# A nanobody against an EfeO-type cupredoxin-like protein

The starting design is a 125-residue nanobody set against an EfeO-type cupredoxin-like domain-containing protein from Pseudomonadota, possibly a single domain of it. All complexes here are modelled, and all binding outcomes are predicted rather than measured.

Target: MLMLFLIATDVVAQTPEFEIEIREHLFYPSELRIPAGQKIKLIIRNLDATPEEFESYELNREKVIVGNSQGIVFIGPLKAGEYPFFGEFNPKTAQGKVIVE

Starting design: QVQLQESGGGLVQPGGSLRLSCAASGFTFSDYYMSWVRQAPGEGREWVSYISPDGSYIYYADSVKGRFTIARDNVKNTLYLLMDSLKSDDTAVYYCARLDVNDDDDTPRGQAIVWGQGTQVTVSS

The two are predicted to dock like this:
């Protein structure tokens, strides 16, 4: 790669990727910062054995990730702001937000 | 229209067996993870088991391991739960659920999990 080239010089060649882990029914990070105005690829890794959802009314997204697997959720382009998300099956613990700036 | 119809619930004595079925229609059954979820009175929902589209990966809750068997028949579009050695703690409504795990950014909210109507299992002497 141009692997030493961590950011493509032509940003239209790559969709920015961000990762969220689920473990012990919590999202890590619970606050994820992403740039405004771009399509974003979220990679959600579920390290718990039970399924979980990544769900957000504001993002209009709902994705089930089965245990010990990952899922991909595309979001944006988004305007600056905060976009809460939660896990439907553990709603008291599995909470977070996407902060778009 | 996606439909899931459970059957096979009923009243059984402790130590008994039941076989639940879930007939699926309105979608390509073999493309989806399928699952059983139960809810006891006054409790939250508990994942009992789920199975991958081709049957190659299976999860069981610790509370049912060794007693319950999930299976799917992708020709008949039917999901099964064979329950052996039933205990009073297994008393619940059992729901069949389709899990959409596809990486697709045009899936509307409200379609990630499709639920059946449920079938009651009661384990009582």
């Amino acid at each position: 790669m141009l692997m030493l080239f961590l950011i493509a010089t032509d940003v239209v060649a790559q969709t920015p990727e961000f990762e969220i882990e689920i473990r012990e029914h919590l999202f890590y990070p619970s606050e994820l910062r992403i740039p405004a105005g771009q399509k974003i690829k979220l990679i959600i890794r579920n390290l718990d054995a039970t399924p979980e959802e990544f769900e957000s009314y504001e993002l209009n997204r709902e994705k089930v990730i089965v245990g010990n697997s990952q899922g991909i959720v595309f979001i944006g382009p988004l305007k600056a702001g905060e976009y809460p998300f939660f896990g439907e099956f553990n709603p008291k613990t599995a909470q977070g937000k996407v902060i778009v700036e | 229209q996606v439909q899931l119809q459970e059957s096979g619930g009923g009243l059984v004595q402790p130590g008994g067996s039941l076989r639940l079925s879930c007939a699926a229609s309105g979608f390509t059954f073999s493309d989806y993870y399928m699952s059983w979820v139960r809810q006891a009175p006054g409790e939250g929902r508990e994942w009992v088991s789920y199975i991958s589209p081709d049957g190659s990966y299976i999860y069981y809750a610790d509370s049912v391991k060794g007693r319950f068997t999930i299976a799917r028949d992708n020709v008949k579009n039917t999901l099964y739960l064979l329950m052996d050695s039933l205990k009073s703690d297994d008393t619940a409504v059992y729901y069949c659920a389709r899990l959409d795990v596809n990486d697709d950014d045009d899936t509307p909210r409200g379609q990630a999990i499709v639920w059946g109507q449920g079938t009651q299992v009661t384990v009582s002497s």

Numbering is sequential, not by an antibody scheme, and residues are the nanobody's unless marked as the target's.

The aromatic residues Y33, W47, Y50, Y59 and W115 cover a largely nonpolar surface formed by target A49, T50, P51, V66 and F89. CDR3 runs along target N60 to V64, with salt bridges from D103 to target K63 and from R109 to target E55.

## G110E+I113V

With G110E+I113V, predicted binding holds steady against the starting design, which remains the running best. Glutamate loses glycine's backbone hydrogen bond to target E62, and the shorter valine keeps target F89 but leaves target E53 and V64. A new salt bridge from D106 to target K39 may compensate.

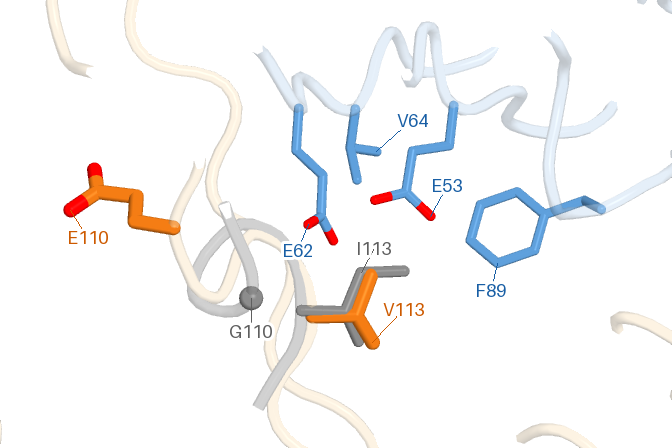
G110E+I113V near target E53, E62, V64 and F89, with old side chains gray, new ones orange and target residues blue. Throughout, dashed lines are the polar contacts of just the one model drawn; the discussion ignores those that don't recur across predictions.

## N102R

N102R raises binding in the model and is carried forward. Both residues hydrogen-bond to target K63 through the backbone, so the contacts do not explain the gain. Possibly a positive charge helps beside the nanobody's four consecutive aspartates, D103 to D106.

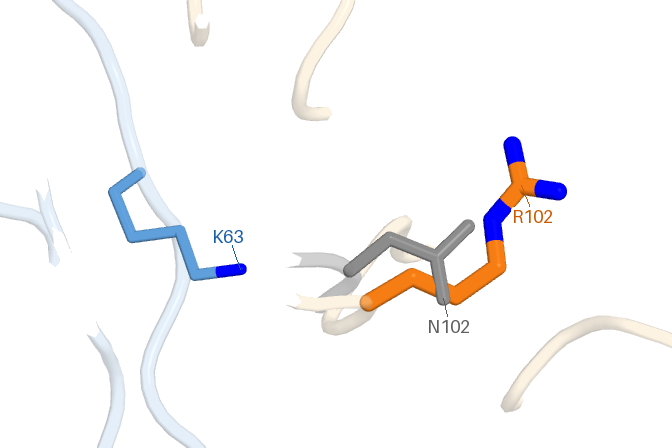
N102R beside target K63.

## D103A+R109I

D103A+R109I is expected to bind more loosely than the running best. The salt bridges to target K63 and E55 both disappear, as does the hold on target I72, although isoleucine still rests against target Y57, N60 and R61. Lost charge pairing is a plausible cause, but neither replacement is isolated.

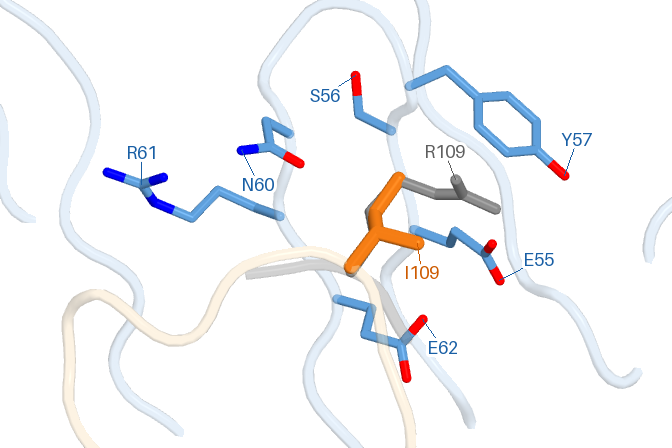
R109I among target E55, Y57, N60, R61 and E62.

## M34D+I113K

With M34D+I113K, predicted binding improves over the running best, and both replacements are kept. Lysine gives up target V64 but stays against target E53 and F89, adding salt bridges to target E53 and E62. Its hydrocarbon stem and charged tip suit a site where a ring adjoins carboxylates. Position 34 makes no lasting target contact either way, though a contribution from it cannot be excluded.

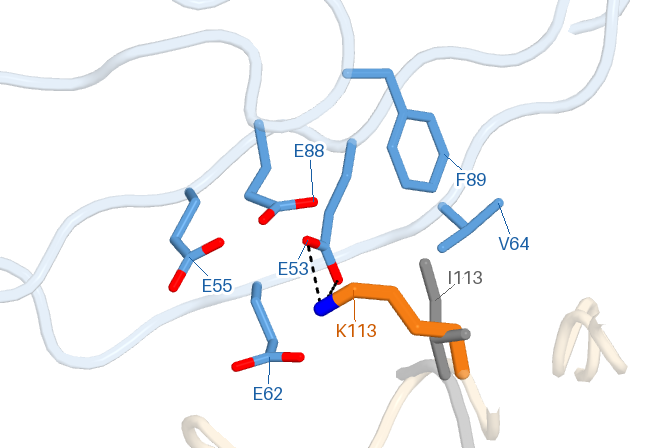
I113K among target E53, E55, E62, V64, E88 and F89.

## L99I

L99I lowers binding in the model. Leucine lies against target P51 and V64, whereas isoleucine meets target V64 and V66. Branching nearer the backbone may pull the side chain away from the proline.

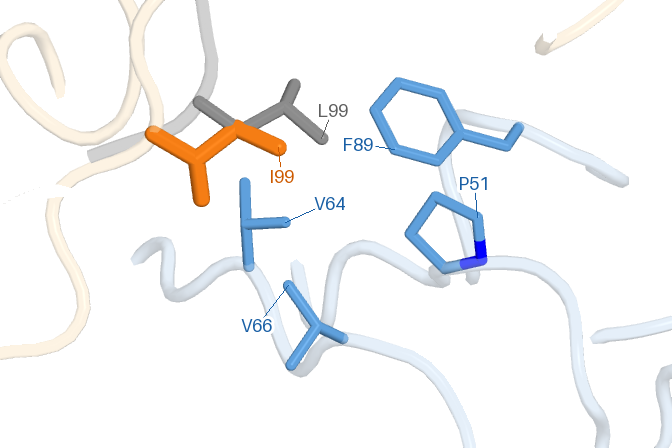
L99I near target P51, V64, V66 and F89.

## Y50R+D105Y

Y50R+D105Y is predicted to be far looser than the running best. Beforehand, Y50 hydrogen-bonds to the backbone of target A49 and G67 and leans on target P51, while D105 touches target F74. The variant cannot be placed reliably, so its contacts are unknown. Losing the tyrosine is a reasonable suspect, but D105Y may share the blame.

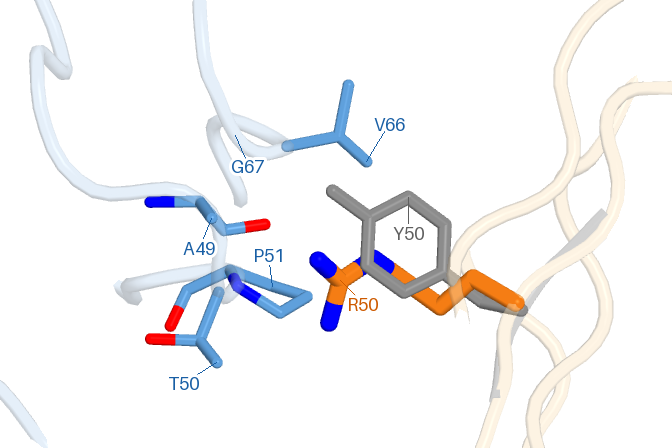
Y50R, overlaid on the earlier design's pose, near target A49, T50, P51, V66 and G67.

## D104S

With D104S, computed binding is about level with the running best, and the replacement is not kept. Aspartate has no stable partner on the target and serine only grazes target F74, suggesting a peripheral position.

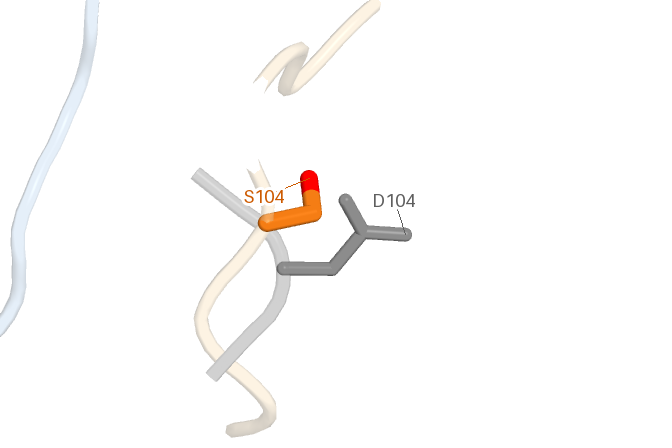
D104S, with no target residue near enough to draw.

## Y59S

Modelled binding drops sharply with Y59S. The CDR2 tyrosine covers target A49 and T50, and the serine variant has no dependable placement. So small a side chain presumably cannot replace the ring's broad surface.

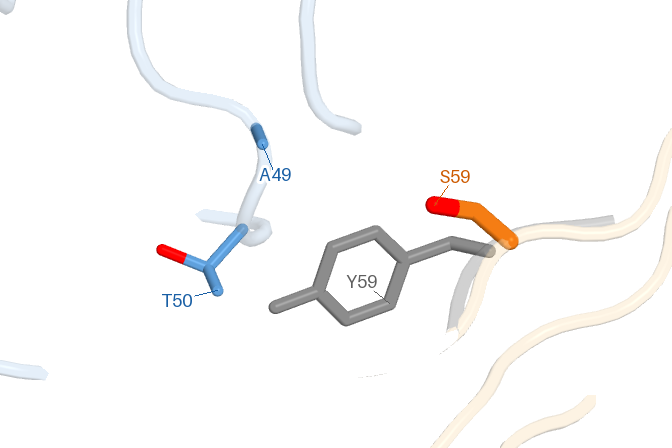
Y59S, overlaid on the earlier design's pose, beside target A49 and T50.

## V101L

V101L is expected to be much looser than the running best. Valine only brushes target K63 and V66, while leucine presses against target V64 and V66 and makes a backbone hydrogen bond to target K63. These added contacts do not explain the loss. A112 loses its backbone bond to target E62, so the extra bulk may displace the loop.

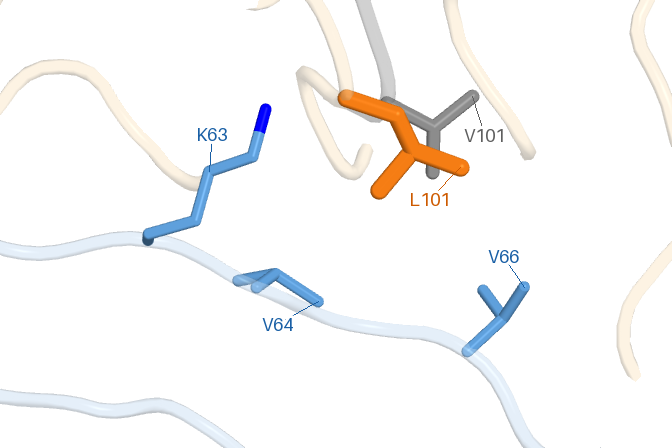
V101L beside target K63, V64 and V66.

## R102D+G110K

With R102D+G110K, predicted binding deteriorates greatly, and no trustworthy arrangement of the complex emerges. In the running best, the R102 backbone bonds to target K63 and G110 skims target E62. One replacement lengthens an acidic run and the other puts bulk where there was no side chain; either could unsettle CDR3.

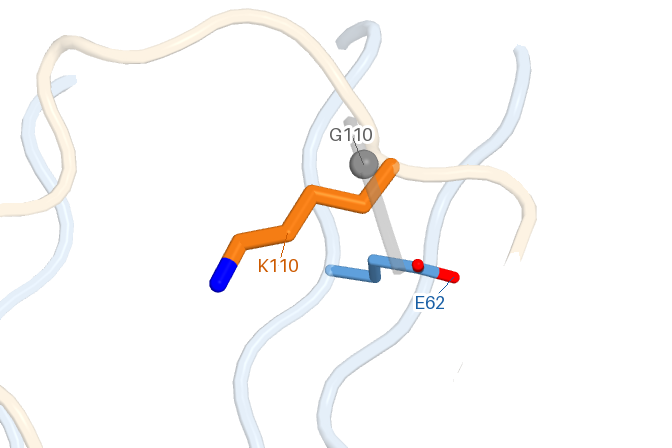
G110K beside target E62.

## T107S

T107S raises modelled binding and joins the running best. Threonine scarcely reaches target R61, but serine makes a backbone-to-backbone hydrogen bond with target E62. D106 gains a backbone bond to target R61, and D103 engages target I72. Removing a methyl group probably lets the two main chains approach.

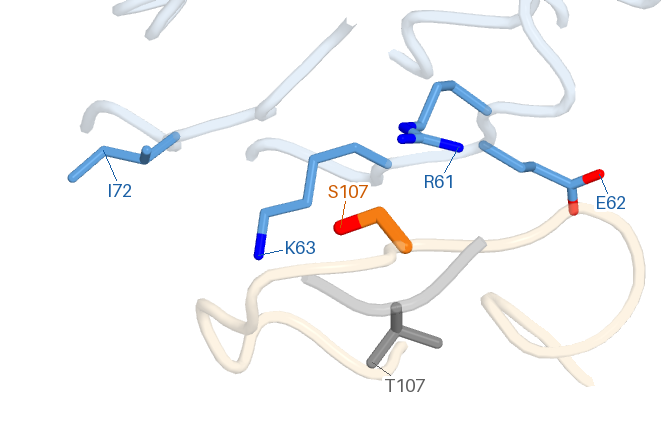
T107S near target R61, E62, K63 and I72.

## Y33R

Y33R is predicted to bind far more weakly than the running best. The CDR1 tyrosine rests on target V66, and with arginine the nanobody's position becomes uncertain. A charged group is likely a poor partner for that nonpolar side chain.

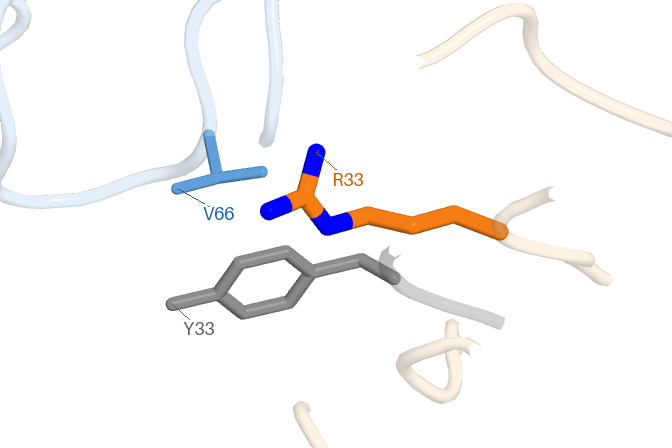
Y33R beside target V66.

## Y59R

With Y59R, computed binding falls far below the running best. Tyrosine's cover of target A49 and T50 shrinks to a glancing touch on the alanine, while L99 leaves target P51 and K113 leaves target F89. Since serine also fares badly here, the flat ring appears to matter more than length.

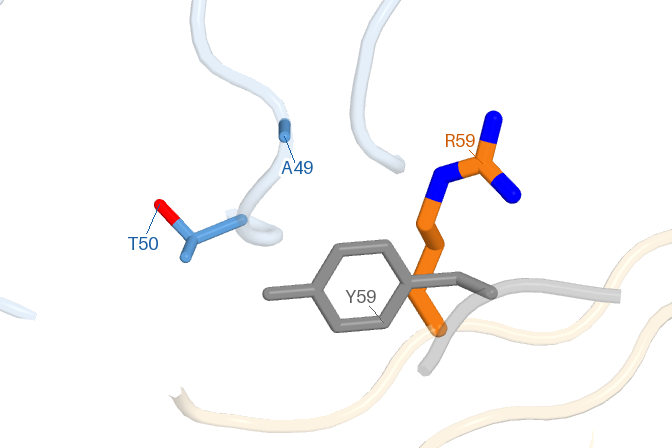
Y59R beside target A49 and T50.

## S107I

Binding drops steeply in the model with S107I. The main-chain pairing with target E62 vanishes, along with the bond from D106 to target R61. Isoleucine, like threonine, branches next to the backbone and probably holds the loop off the target.

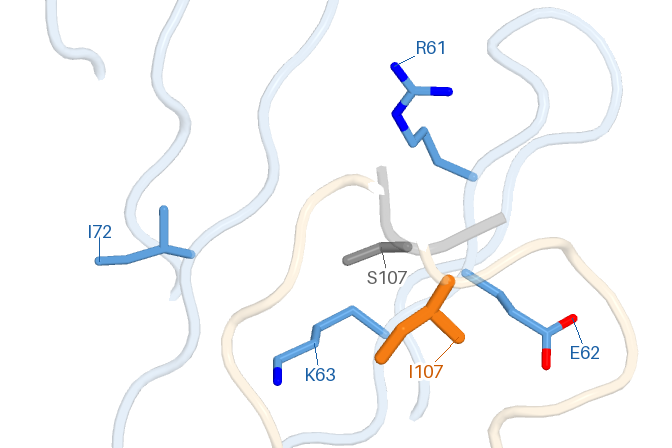
S107I near target R61, E62, K63 and I72.

## R102D

R102D alone is expected to be looser than the running best. The backbone bond to target K63 survives, but neighbouring D103 loses its salt bridge to that lysine and its contacts with target I72. Arginine outperforms both asparagine and aspartate, consistent with a benefit from positive charge. The larger loss with R102D+G110K hints that G110K also costs something, although the backgrounds differ.

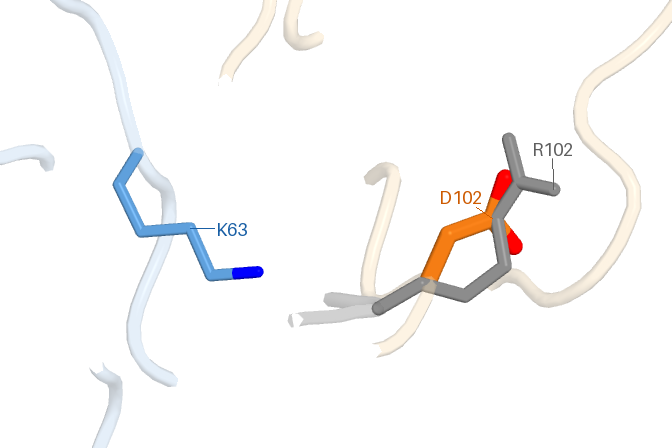
R102D beside target K63.

## K113P

With K113P, predicted binding deteriorates versus the running best. Proline touches target V64 and F89, much as the original isoleucine does, but cannot form lysine's salt bridges to target E53 and E62. This supports a role for the charge, though proline may also constrain the backbone.

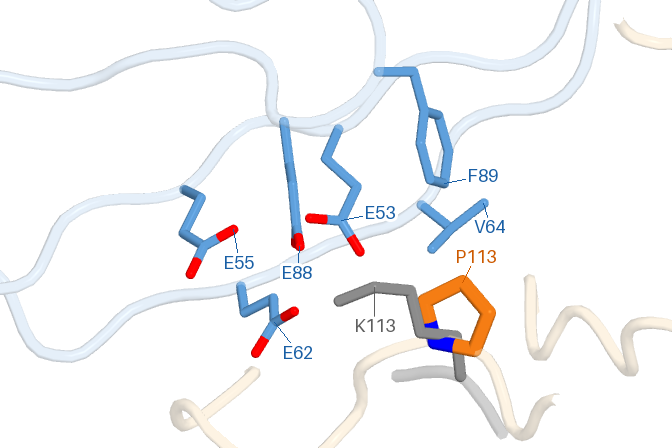
K113P among target E53, E55, E62, V64, E88 and F89.

## S107A+Q111L

S107A+Q111L raises binding in the model, and both replacements are carried forward. Alanine preserves the main-chain bond with target E62, so that bond needs no serine hydroxyl. Leucine, like glutamine, only grazes the same glutamate, and D105 gains contact with target F74. These small shifts do not reveal which replacement helps.

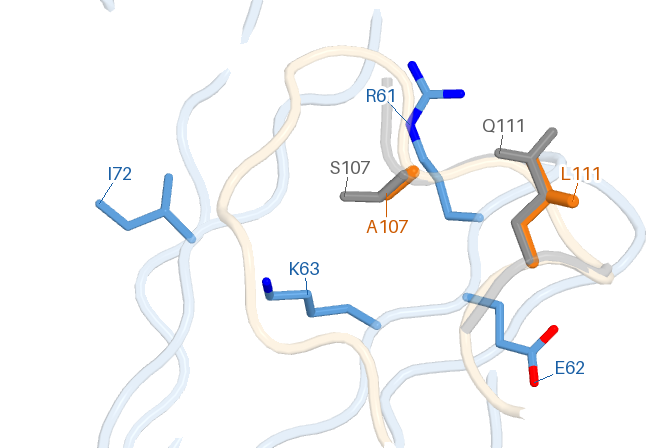
S107A+Q111L with target R61, E62, K63 and I72.

## A107R

A107R is predicted to be looser than the running best. Arginine merely brushes target N60, R61 and E62, and the backbone bonds from positions 106 and 107 are lost. Size seems to outweigh any attraction to the glutamate.

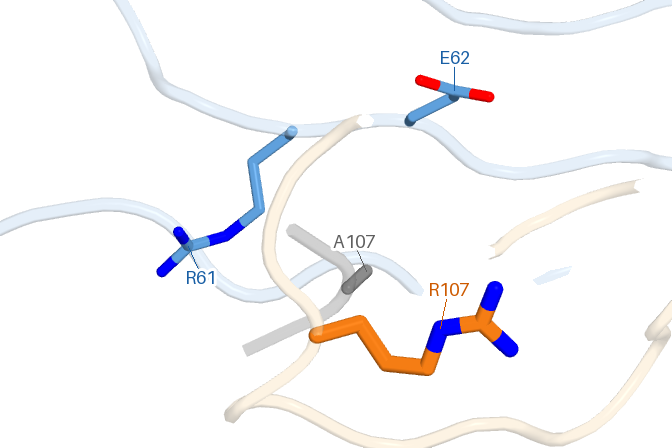
A107R beside target R61 and E62.

## The resulting design

The best design overall carries M34D+N102R+T107A+Q111L+I113K. It is predicted to bind far better than the start, with a confidently modelled interface.

Final design: QVQLQESGGGLVQPGGSLRLSCAASGFTFSDYYDSWVRQAPGEGREWVSYISPDGSYIYYADSVKGRFTIARDNVKNTLYLLMDSLKSDDTAVYYCARLDVRDDDDAPRGLAKVWGQGTQVTVSS

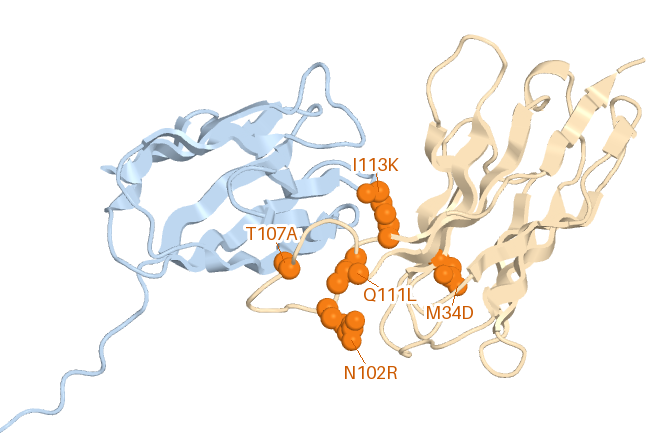
The whole final complex, with the target pale blue, the nanobody pale orange and side chains that differ from the start as orange spheres.

## What this target wants

The predictions favor tyrosines at 33, 59 and probably 50, lying with W47 over target A49, T50, P51 and V66. Every design that replaces one of these tyrosines fares far worse. Nearby, leucine at 99 and valine at 101 are preferred even to close chemical relatives.

In CDR3, they favor alanine or serine at 107, where the backbone pairs with target E62. They also favor complementary charges: lysine at 113 among target E53, E62 and E88, and, judged only as a pair, D103 and R109 facing target K63 and E55. Arginine is preferred at 102, perhaps indirectly. The changes to avoid are loss of the rings or salt bridges, an acid at 102, extra bulk at 101, and a branched or long side chain at 107.